# Reshaping a nanobody against a GNAT acetyltransferase

A phenylalanine on a β-strand offers its aromatic ring at the middle of this binding site. It belongs to the target, an acetyltransferase (GNAT) family protein from Actinomycetes.

Target sequence: MSHSIAEAYVNPTTAWPRVVMEDGEVVGFIMGNFDPEAHEEIFRSCIWRINVDADAQGHGVGRFAVLALADEARSRGFDRLTVVWEPGEDGPEEFFTHVGFEVIGETQYGEAIGALAL

Starting nanobody: QVQLQESGGGLVQPGGSLRLSCAASGFTLDDLAVSWVRQAPGEGREWVSVIFPVGDITYYVDSVKGRFTIARDNVKNTLYLLMDSLKSDDTAVYYCAKVTADSGGRIKKYWGQGTQVTVSS

Predicted structure:
């Protein structure tokens, strides 16, 4: 919340939150960030948050949400979409690599940085 | 455990106003979306308005734009829907709904019991 509060006050036009609907039910959430002025390039066009309903896992909700965000990023003129995650056996690396992200580095805290070419 | 309780519904004449409230217990800082959803007799659910806490971004379905206002009071853990210029087509049960994430990043959804709004001459 603390970092989200600061971004909410500074970047109301840079956040791109969407819910994913299936048959009238919310089954997912994604929030992108589009901020060409961000100091770090990896935060200029990125996935900030993605969540999928446990009952809808395996329905392609996460992939659909990421590709929708990627389409928006492309329409805004960005050439890639990035995401940062904690490495780990039970982490989201397999999901992001299946969508098409490639690991391009690590943050100073050891988090993986993935990028999807647009 | 999160519980949501709506209030403020009732019978009102066309052109009238109502304020719906949704009191919540157990609100978290991980709220992803908070919304009002309505269901008219024989109809499916219609997402009337959504507020995304990050950025305080709001959406309204076209049929209520300019007439309804969603608002949130984080101190009271209360969501509001201010309804003006009510029409017979607004007759429905109104639910508040909250979308959160758990520690594993999975969606959790919470619904209230609903409050009836009836707009009748």
């Amino acid at each position: 919340m603390s970092h989200s509060i600061a971004e909410a006050y500074v970047n109301p036009t840079t956040a791109w939150p969407r819910v994913v609907m299936e048959d009238g039910e919310v089954v997912g959430f994604i929030m992108g960030n589009f901020d060409p002025e961000a100091h770090e390039e990896i935060f200029r066009s990125c996935i900030w948050r993605i969540n999928v309903d446990a009952d809808a896992q395996g329905h392609g909700v996460g992939r659909f949400a990421v590709l929708a965000l990627a389409d928006e990023a492309r329409s805004r003129g960005f050439d890639r979409l990035t995401v940062v995650w904690e490495p780990g056996e039970d982490g989201p690396e397999e999901f992001f690599t299946h969508v098409g992200f490639e690991v391009i580095g690590e943050t100073q805290y050891g988090e993986a940085i993935g990028a999807l070419a647009l | 455990q999160v519980q949501l309780q709506e209030s403020g519904g009732g019978l009102v004449q066309p052109g009238g106003s109502l304020r719906l409230s949704c009191a919540a217990s157990g609100f978290t800082l991980d709220d992803l979306a908070v919304s009002w959803v309505r269901q008219a007799p024989g109809e499916g659910r219609e997402w009337v308005s959504v507020i995304f806490p990050v950025g305080d971004i709001t959406y309204y379905v076209d049929s209520v734009k300019g007439r309804f206002t969603i608002a949130r009071d984080n101190v009271k853990n209360t969501l509001y829907l201010l309804m003006d210029s009510l029409k017979s087509d607004d007759t429905a049960v109104y639910y508040c709904a909250k979308v959160t994430a758990d520690s594993g990043g999975r969606i959790k959804k919470y619904w209230g019991q609903g409050t009836q709004v009836t707009v009748s001459s």

Numbering runs sequentially along each chain, not by an antibody scheme, and mutations always belong to the binder. All structures and outcomes here are computed, with no experiment behind them.

At the start, that ring, target Phe29, meets binder Leu32 in CDR1 and Phe52 in CDR2. In the binder's CDR3, Ile107 lies against target Gly28 and Asn51 to Asp53, while Lys109 forms salt bridges with target Glu25 and Asp53. Each variant is built on the best design so far, the baseline, and compared with it.

## p.Leu32Met/p.Gly55Val/p.Ile107Arg

What do a CDR1 methionine, a CDR2 valine and a CDR3 arginine do together? Predicted affinity falls steeply, and no reliable pose emerges. Arginine may be too long and charged for Ile107's place beside target Gly28, though its effect cannot be separated from the others.

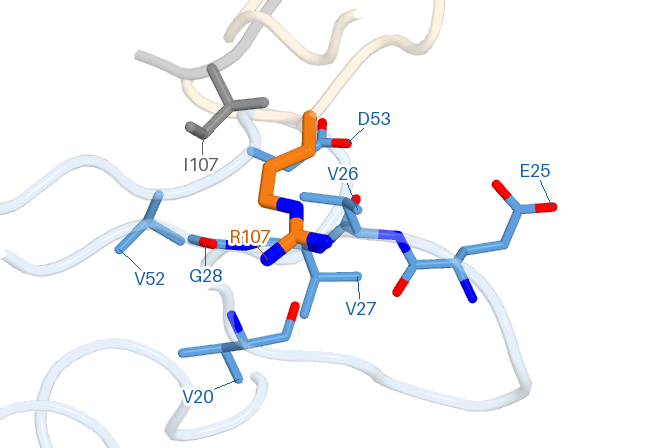
p.Ile107Arg is overlaid on the earlier pose near target Gly28 and Asp53, with the old side chain gray, the new one orange and target residues blue. The close-ups each come from a single predicted structure, whose polar contacts are dashed; only those that persist from model to model count as bonds in the text.

## p.Arg106Lys/p.Ile107Leu

Do conservative swaps in CDR3 matter? Predicted affinity rises. Lys106 rests against target Ala54, as arginine does. Leu107 keeps isoleucine's contacts and also reaches target Val26, Val27 and Phe29, suggesting that branching farther from the backbone fits better here. Both mutations enter the baseline.

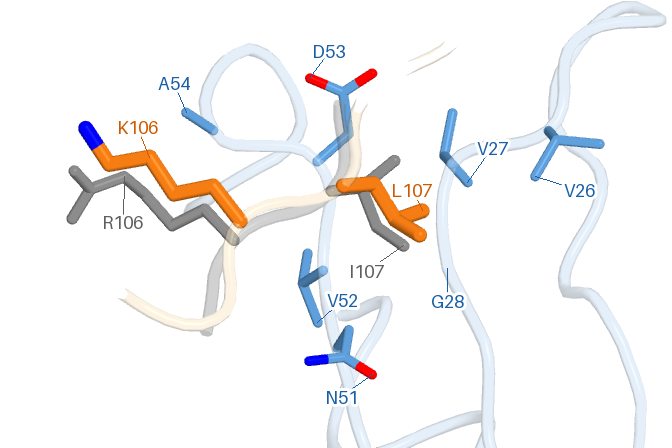
p.Ile107Leu and p.Arg106Lys appear with target Val26 to Gly28 and Asn51 to Ala54.

## p.Ile57Gly/p.Val99Phe

What if CDR2 loses a side chain while CDR3 gains a ring? This is expected to hurt badly, and the binder cannot be placed with confidence. Glycine lacks the side chain that Ile57 sets against target Pro17, and phenylalanine may crowd the spot where Val99 meets target Val26.

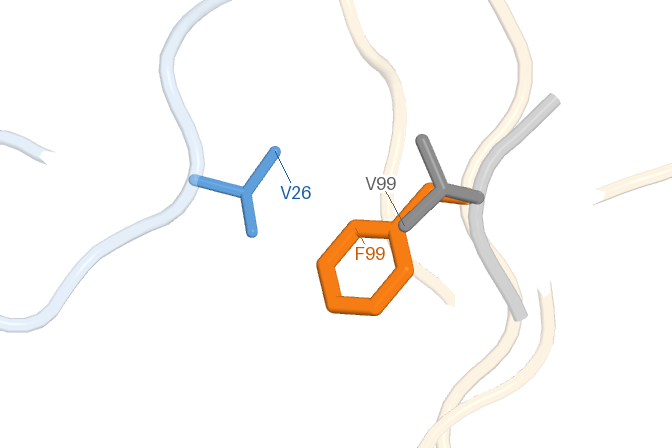
p.Val99Phe is laid onto the earlier pose beside target Val26.

## p.Ala33Phe/p.Thr100Val/p.Gly105Thr

How does a CDR1 ring fare alongside valine and threonine in CDR3? Predicted affinity is higher. Where Ala33 only grazes target Val19, Phe33 covers target Val19, Val26 and Phe29, a plausible hydrophobic match. Binder position 105 trades a backbone hydrogen bond to target Asn51 for a main-chain pairing with target Val52, while position 100 still makes no steady contact.

Elsewhere, binder Asp30 gains a salt bridge to target Arg49, and Lys106 a backbone hydrogen bond to target Asn51. Binder Trp47 loses its bond to target Gly24, and Val99 leaves target Val26. All three mutations are carried forward and share the credit.

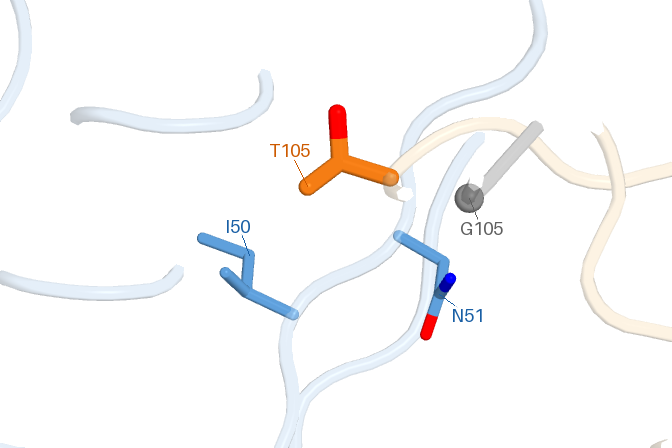
p.Gly105Thr is shown with target Ile50 and Asn51.

## p.Leu32Thr/p.Lys106Gln

Do neutral polar residues suit these CDR1 and CDR3 positions? Predicted affinity is far lower, with no dependable pose. Threonine is probably a poor substitute for Leu32's reach across target Phe29, Arg49 and Asn51. Lys106 bonds to target Asn51 through backbone, so the contacts say little about glutamine.

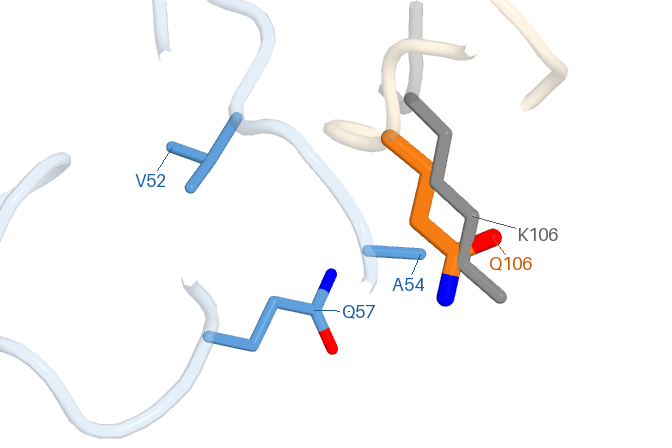
p.Lys106Gln appears near target Val52, Ala54 and Gln57.

## p.Phe52Trp/p.Tyr59Glu/p.Thr105Leu

What comes of a larger ring and an acid in CDR2, plus leucine in CDR3? Predicted affinity falls sharply. Trp52 retains phenylalanine's partners, and Leu105 keeps the backbone bond while adding target Ile50, Pro92 and Phe95. Glu59, however, gives up tyrosine's hydrogen bond and packing with target Arg18. Binder Asp30, Trp47 and Ile57 also lose target Arg49, Val26 and Pro17, respectively. The losses appear to outweigh the local gain.

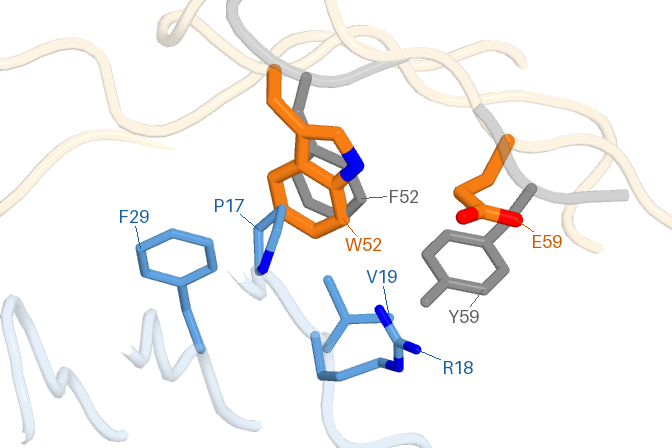
p.Phe52Trp and p.Tyr59Glu are drawn with target Pro17, Arg18, Val19 and Phe29.

## p.Leu32Val/p.Phe33Met/p.Lys106Val

Can other nonpolar side chains serve in CDR1 and CDR3? They are expected to hurt greatly, and the pose is unresolved. Leu32 and Phe33 both meet target Phe29, so changing them together may loosen that patch. Position 106, which bonds to target Asn51 in the baseline, also loses its charge.

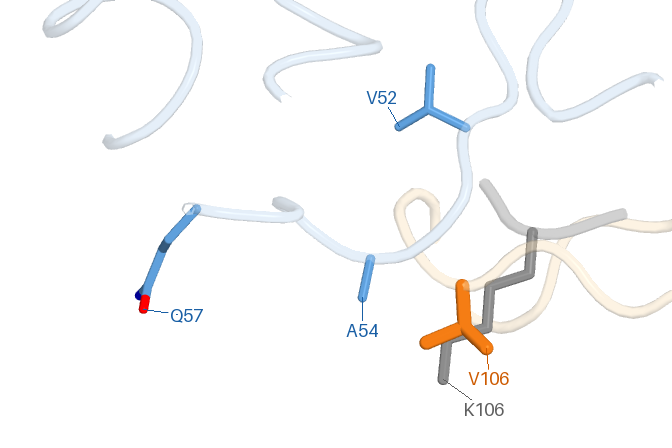
p.Lys106Val is shown beside target Val52, Ala54 and Gln57.

## p.Gly55Trp/p.Tyr59Glu

How does CDR2 respond to added bulk and negative charge? Predicted affinity is much lower, and no trustworthy placement results. Gly55 only brushes target Pro12, but tryptophan may restrict the loop's shape. Glutamate again removes the ring that lies against target Arg18.

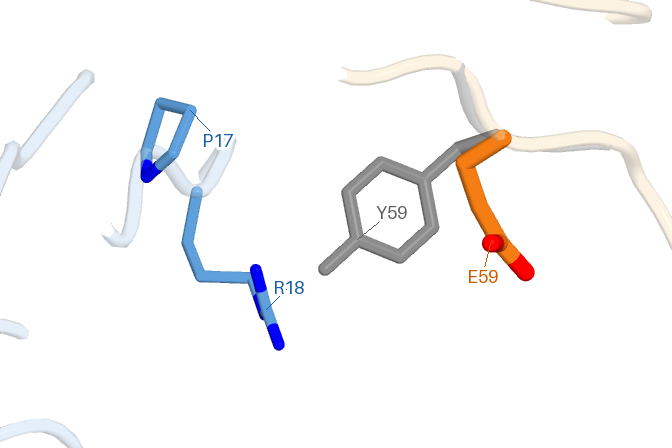
p.Tyr59Glu is superimposed on the earlier pose near target Pro17 and Arg18.

## p.Leu32Val/p.Val54Thr

What about a shorter CDR1 side chain and a hydroxyl in CDR2? Predicted affinity falls a long way, leaving the pose uncertain. Val32 may not span leucine's contacts, and Thr54 brings polarity to where valine meets nonpolar target Pro12 and Met31. Either could be responsible.

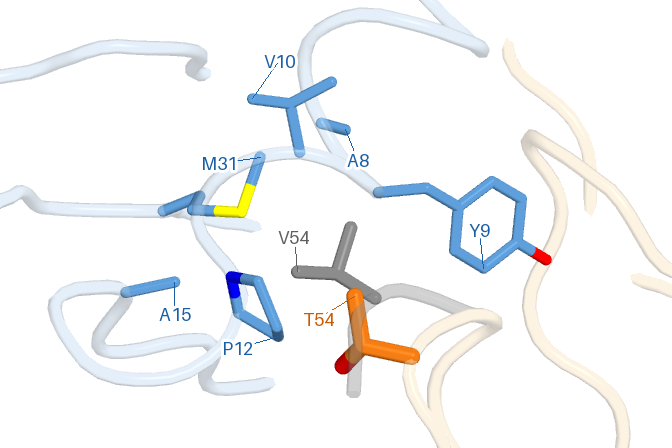
p.Val54Thr appears among target Pro12, Ala15 and Met31.

## p.Asp30Trp/p.Tyr59Glu

What if CDR1 trades an acid for a ring and CDR2 does the reverse? The exchange is expected to hurt severely. Trp30 has no steady contact, shedding aspartate's unfavorable proximity to target Glu7 but also its salt bridge to target Arg49. Glu59 replaces tyrosine's packing and hydrogen bond with a salt bridge to target Arg18, so a new charge pair need not mean a better interface.

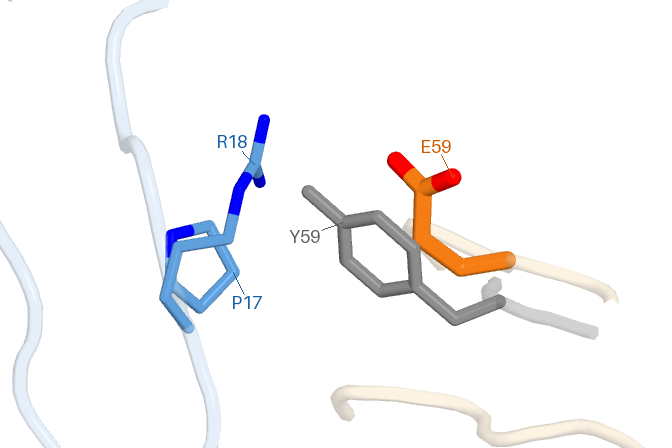
p.Tyr59Glu is drawn beside target Pro17 and Arg18.

## p.Val54Asp/p.Thr105Gly

How does a CDR2 acid combine with a return to glycine in CDR3? Predicted affinity is lower. Asp54 keeps target Met31 but loses Pro12, and Gly105 bonds to target Asn51 instead of Val52. The pose shifts, and binder Asp30, Phe52 and Lys106 lose their links to target Arg49, Arg18 and Asn51, respectively. Charge on a nonpolar patch and a looser loop may both contribute.

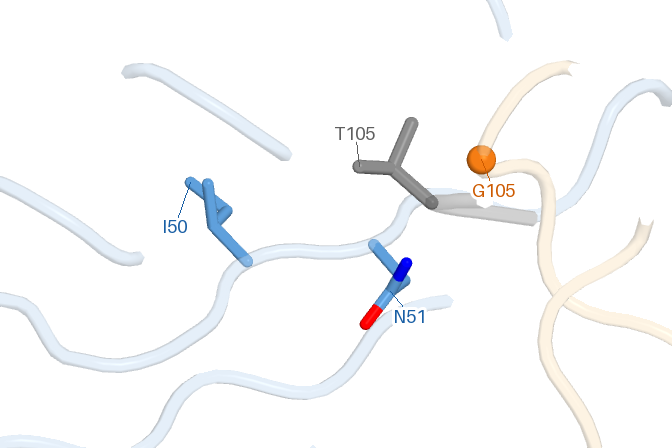
p.Thr105Gly appears with target Ile50 and Asn51.

## p.Ile57Phe/p.Lys109Val

What follows from a ring in CDR2 and valine in place of a CDR3 lysine? Predicted affinity falls heavily. Phe57 keeps target Pro17 and adds Ala15, though binder Phe52 loses target Arg18. Val109 retains none of lysine's contacts with target Glu25, Val26 and Asp53. A short, uncharged side chain seems ill suited to this acidic spot, although it is not tested alone.

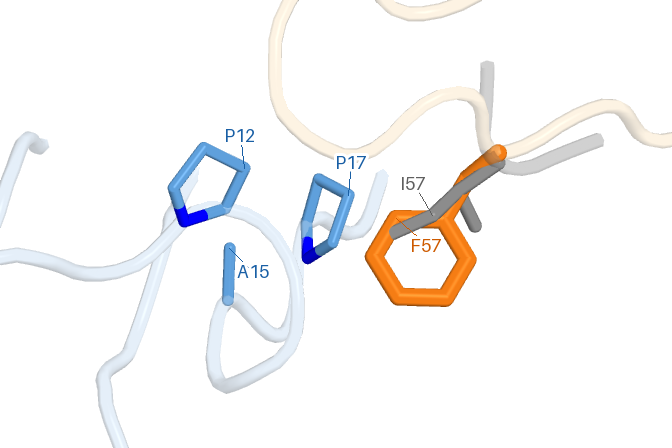
p.Ile57Phe is shown with target Pro12, Ala15 and Pro17.

## p.Phe33Val/p.Ala101Thr

Do β-branched residues fit here in CDR1 and CDR3? Predicted affinity is far lower, without a convincing pose. Valine probably covers less of target Val19, Val26 and Phe29 than Phe33 does. Ala101 just skims target Arg49 and Asn51 and may have little room to grow.

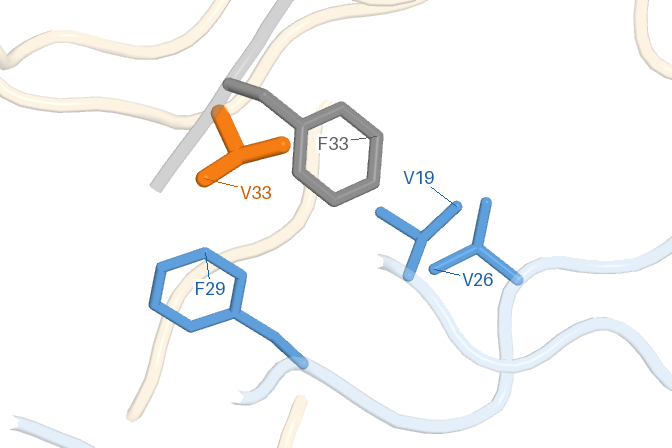
p.Phe33Val is drawn with target Val19, Val26 and Phe29.

## p.Phe52Trp/p.Ala101Phe/p.Leu107Phe

What does more aromatic bulk in CDR2 and CDR3 bring? It is expected to hurt substantially, and the binder finds no clear placement. Leu107 lies close against target Gly28 and pairs its backbone with target Val52, an arrangement a ring might disrupt. Crowding by Phe101 near target Arg49, or Trp52 near target Phe29, is also possible.

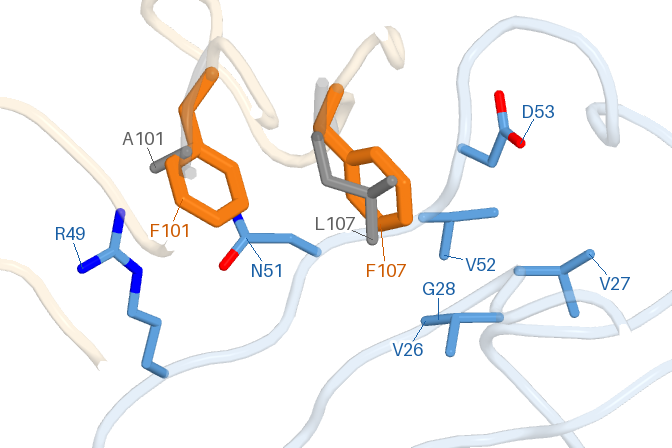
p.Leu107Phe and p.Ala101Phe appear near target Gly28, Arg49, Asn51 and Val52.

## p.Thr105Asp/p.Lys106Tyr

Does a more negative CDR3 suit the site? Predicted affinity falls sharply, and the pose is unreliable. In the baseline, these positions make backbone hydrogen bonds with target Val52 and Asn51. Adding an acid while removing a base may be unfavorable near target Asp53 and Asp90.

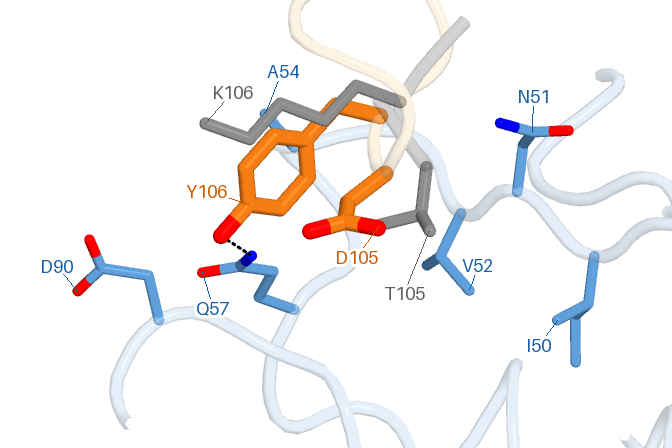
p.Lys106Tyr and p.Thr105Asp are shown with target Asn51, Val52, Ala54 and Asp90.

## p.Leu29Tyr/p.Phe33Met/p.Tyr59Trp

What happens when the rings of CDR1 and CDR2 are rearranged? Predicted affinity is about the same, so the baseline stays. In a shifted pose, previously unengaged binder position 29 gains a backbone hydrogen bond to target Arg49, and Val99 regains target Val26. Met33 keeps only target Val19, Trp59 leaves target Arg18 to graze Tyr9, and binder Phe52 loses target Arg18 and Val19. Gains and losses seem to cancel.

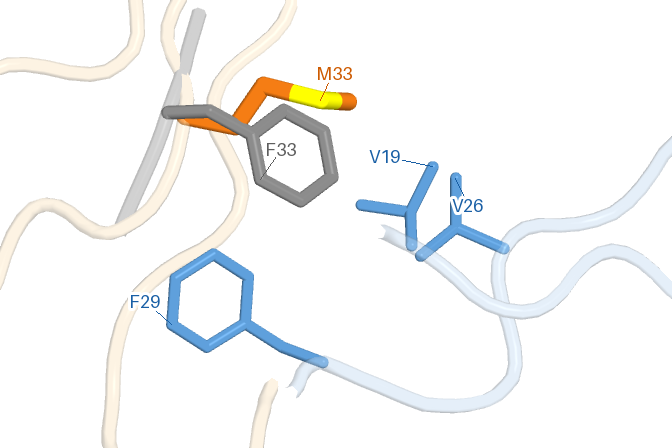
p.Phe33Met appears beside target Val19, Val26 and Phe29.

## p.Val54Ile/p.Lys106Arg

Do an extra carbon in CDR2 and a return to arginine in CDR3 register? Predicted affinity is essentially unchanged. Ile54 adds target Ala15 to valine's partners, Pro12 and Met31. Arg106 preserves both the positive charge and the backbone bond to target Asn51. The baseline is kept.

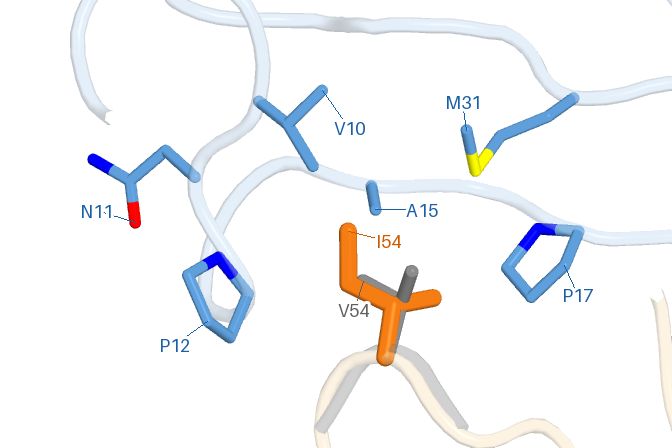
p.Val54Ile is drawn among target Pro12, Ala15 and Met31.

## p.Val54Ile/p.Gly104Arg

And if that isoleucine comes with arginine in place of a CDR3 glycine? The pair is expected to help. Gly104 scarcely reaches target Asn51, whereas Arg104 lies against target Pro92 and Phe96 and hydrogen-bonds to the backbone of target Val84, a plausible use of its long stem and polar tip. Binder Thr105 gains target Phe95 and Phe96, and Ser103 a backbone bond to target Asn51.

Ile54 now touches only target Met31. Binder Asp30 loses its salt bridge, Phe52 its contact with target Arg18, and Lys109 its packing against target Val26. The gains cluster around Arg104, but neither mutation is tested alone. Both join the baseline.

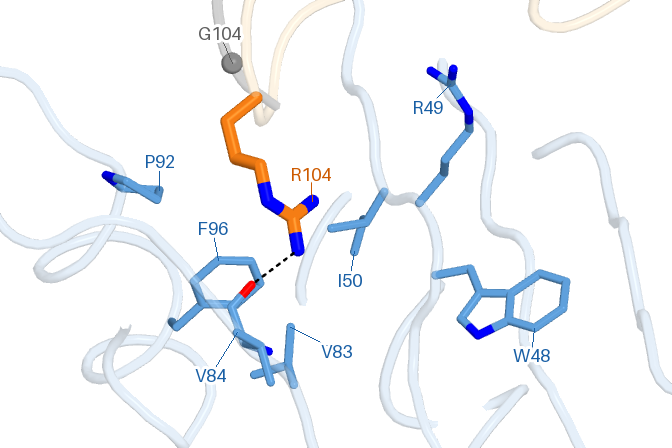
p.Gly104Arg is shown near target Val84, Pro92 and Phe96, with the old binder laid onto the new pose.

## p.Phe33Asn/p.Phe52Tyr

Can these CDR1 and CDR2 phenylalanines give way to more polar residues? Predicted affinity is much lower, and no pose is secure. Both rings rest on target Val19 and Phe29, where an amide or hydroxyl might be buried without a hydrogen-bond partner.

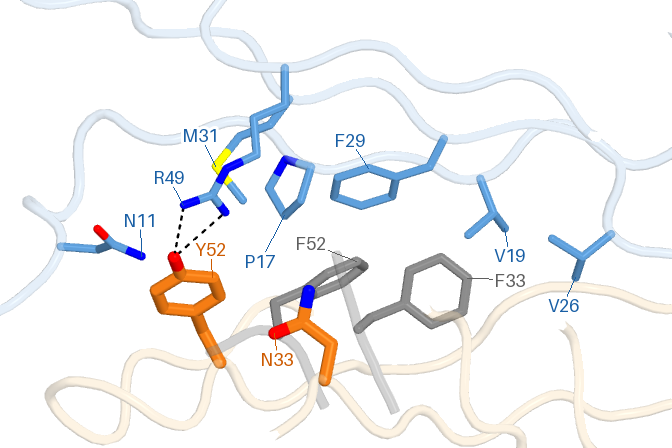
p.Phe52Tyr and p.Phe33Asn appear with target Pro17, Val19, Val26 and Phe29.

## The resulting design

The best design carries p.Ala33Phe/p.Val54Ile/p.Thr100Val/p.Gly104Arg/p.Gly105Thr/p.Arg106Lys/p.Ile107Leu. Its predicted affinity is far higher than the starting nanobody's, and its interface is modelled with moderate confidence.

Final sequence: QVQLQESGGGLVQPGGSLRLSCAASGFTLDDLFVSWVRQAPGEGREWVSVIFPIGDITYYVDSVKGRFTIARDNVKNTLYLLMDSLKSDDTAVYYCAKVVADSRTKLKKYWGQGTQVTVSS

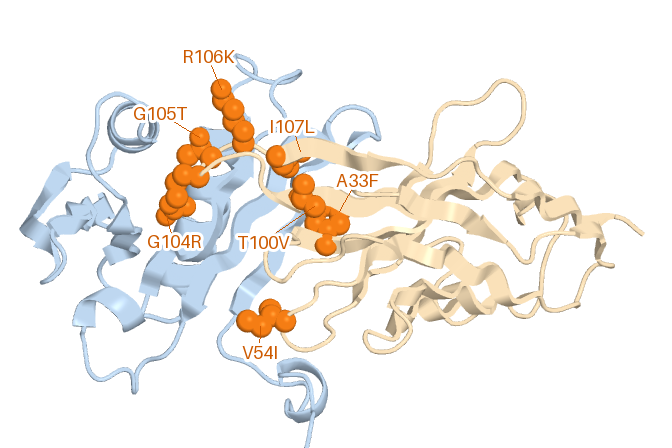
The whole complex shows the target in pale blue and the binder in pale orange, with side chains that differ from the start as orange spheres.

## What this target wants

The predictions favor a hydrophobic cover over target Pro17, Val19, Met21, Val26, Phe29 and Met31. Binder Leu32, Phe33 and Phe52 form its center, flanked by framework Trp47, Ile57, and valine or isoleucine at 54.

In CDR3, they favor backbone hydrogen bonds along target Asn51 and Val52, with threonine at binder position 105, lysine or arginine at 106 and leucine at 107. Long basic side chains lie on either side: Arg104 reaches target Val84 and the helix bearing Phe96, and Lys109 pairs with target Glu25 and Asp53.

They disfavor variants that replace binder Leu32 or Lys109, enlarge Phe52, add polarity at 33 or 54, put acids at 59 or 105, or place arginine or a ring at 107. Because every variant combines mutations, each of these single-position preferences remains an inference.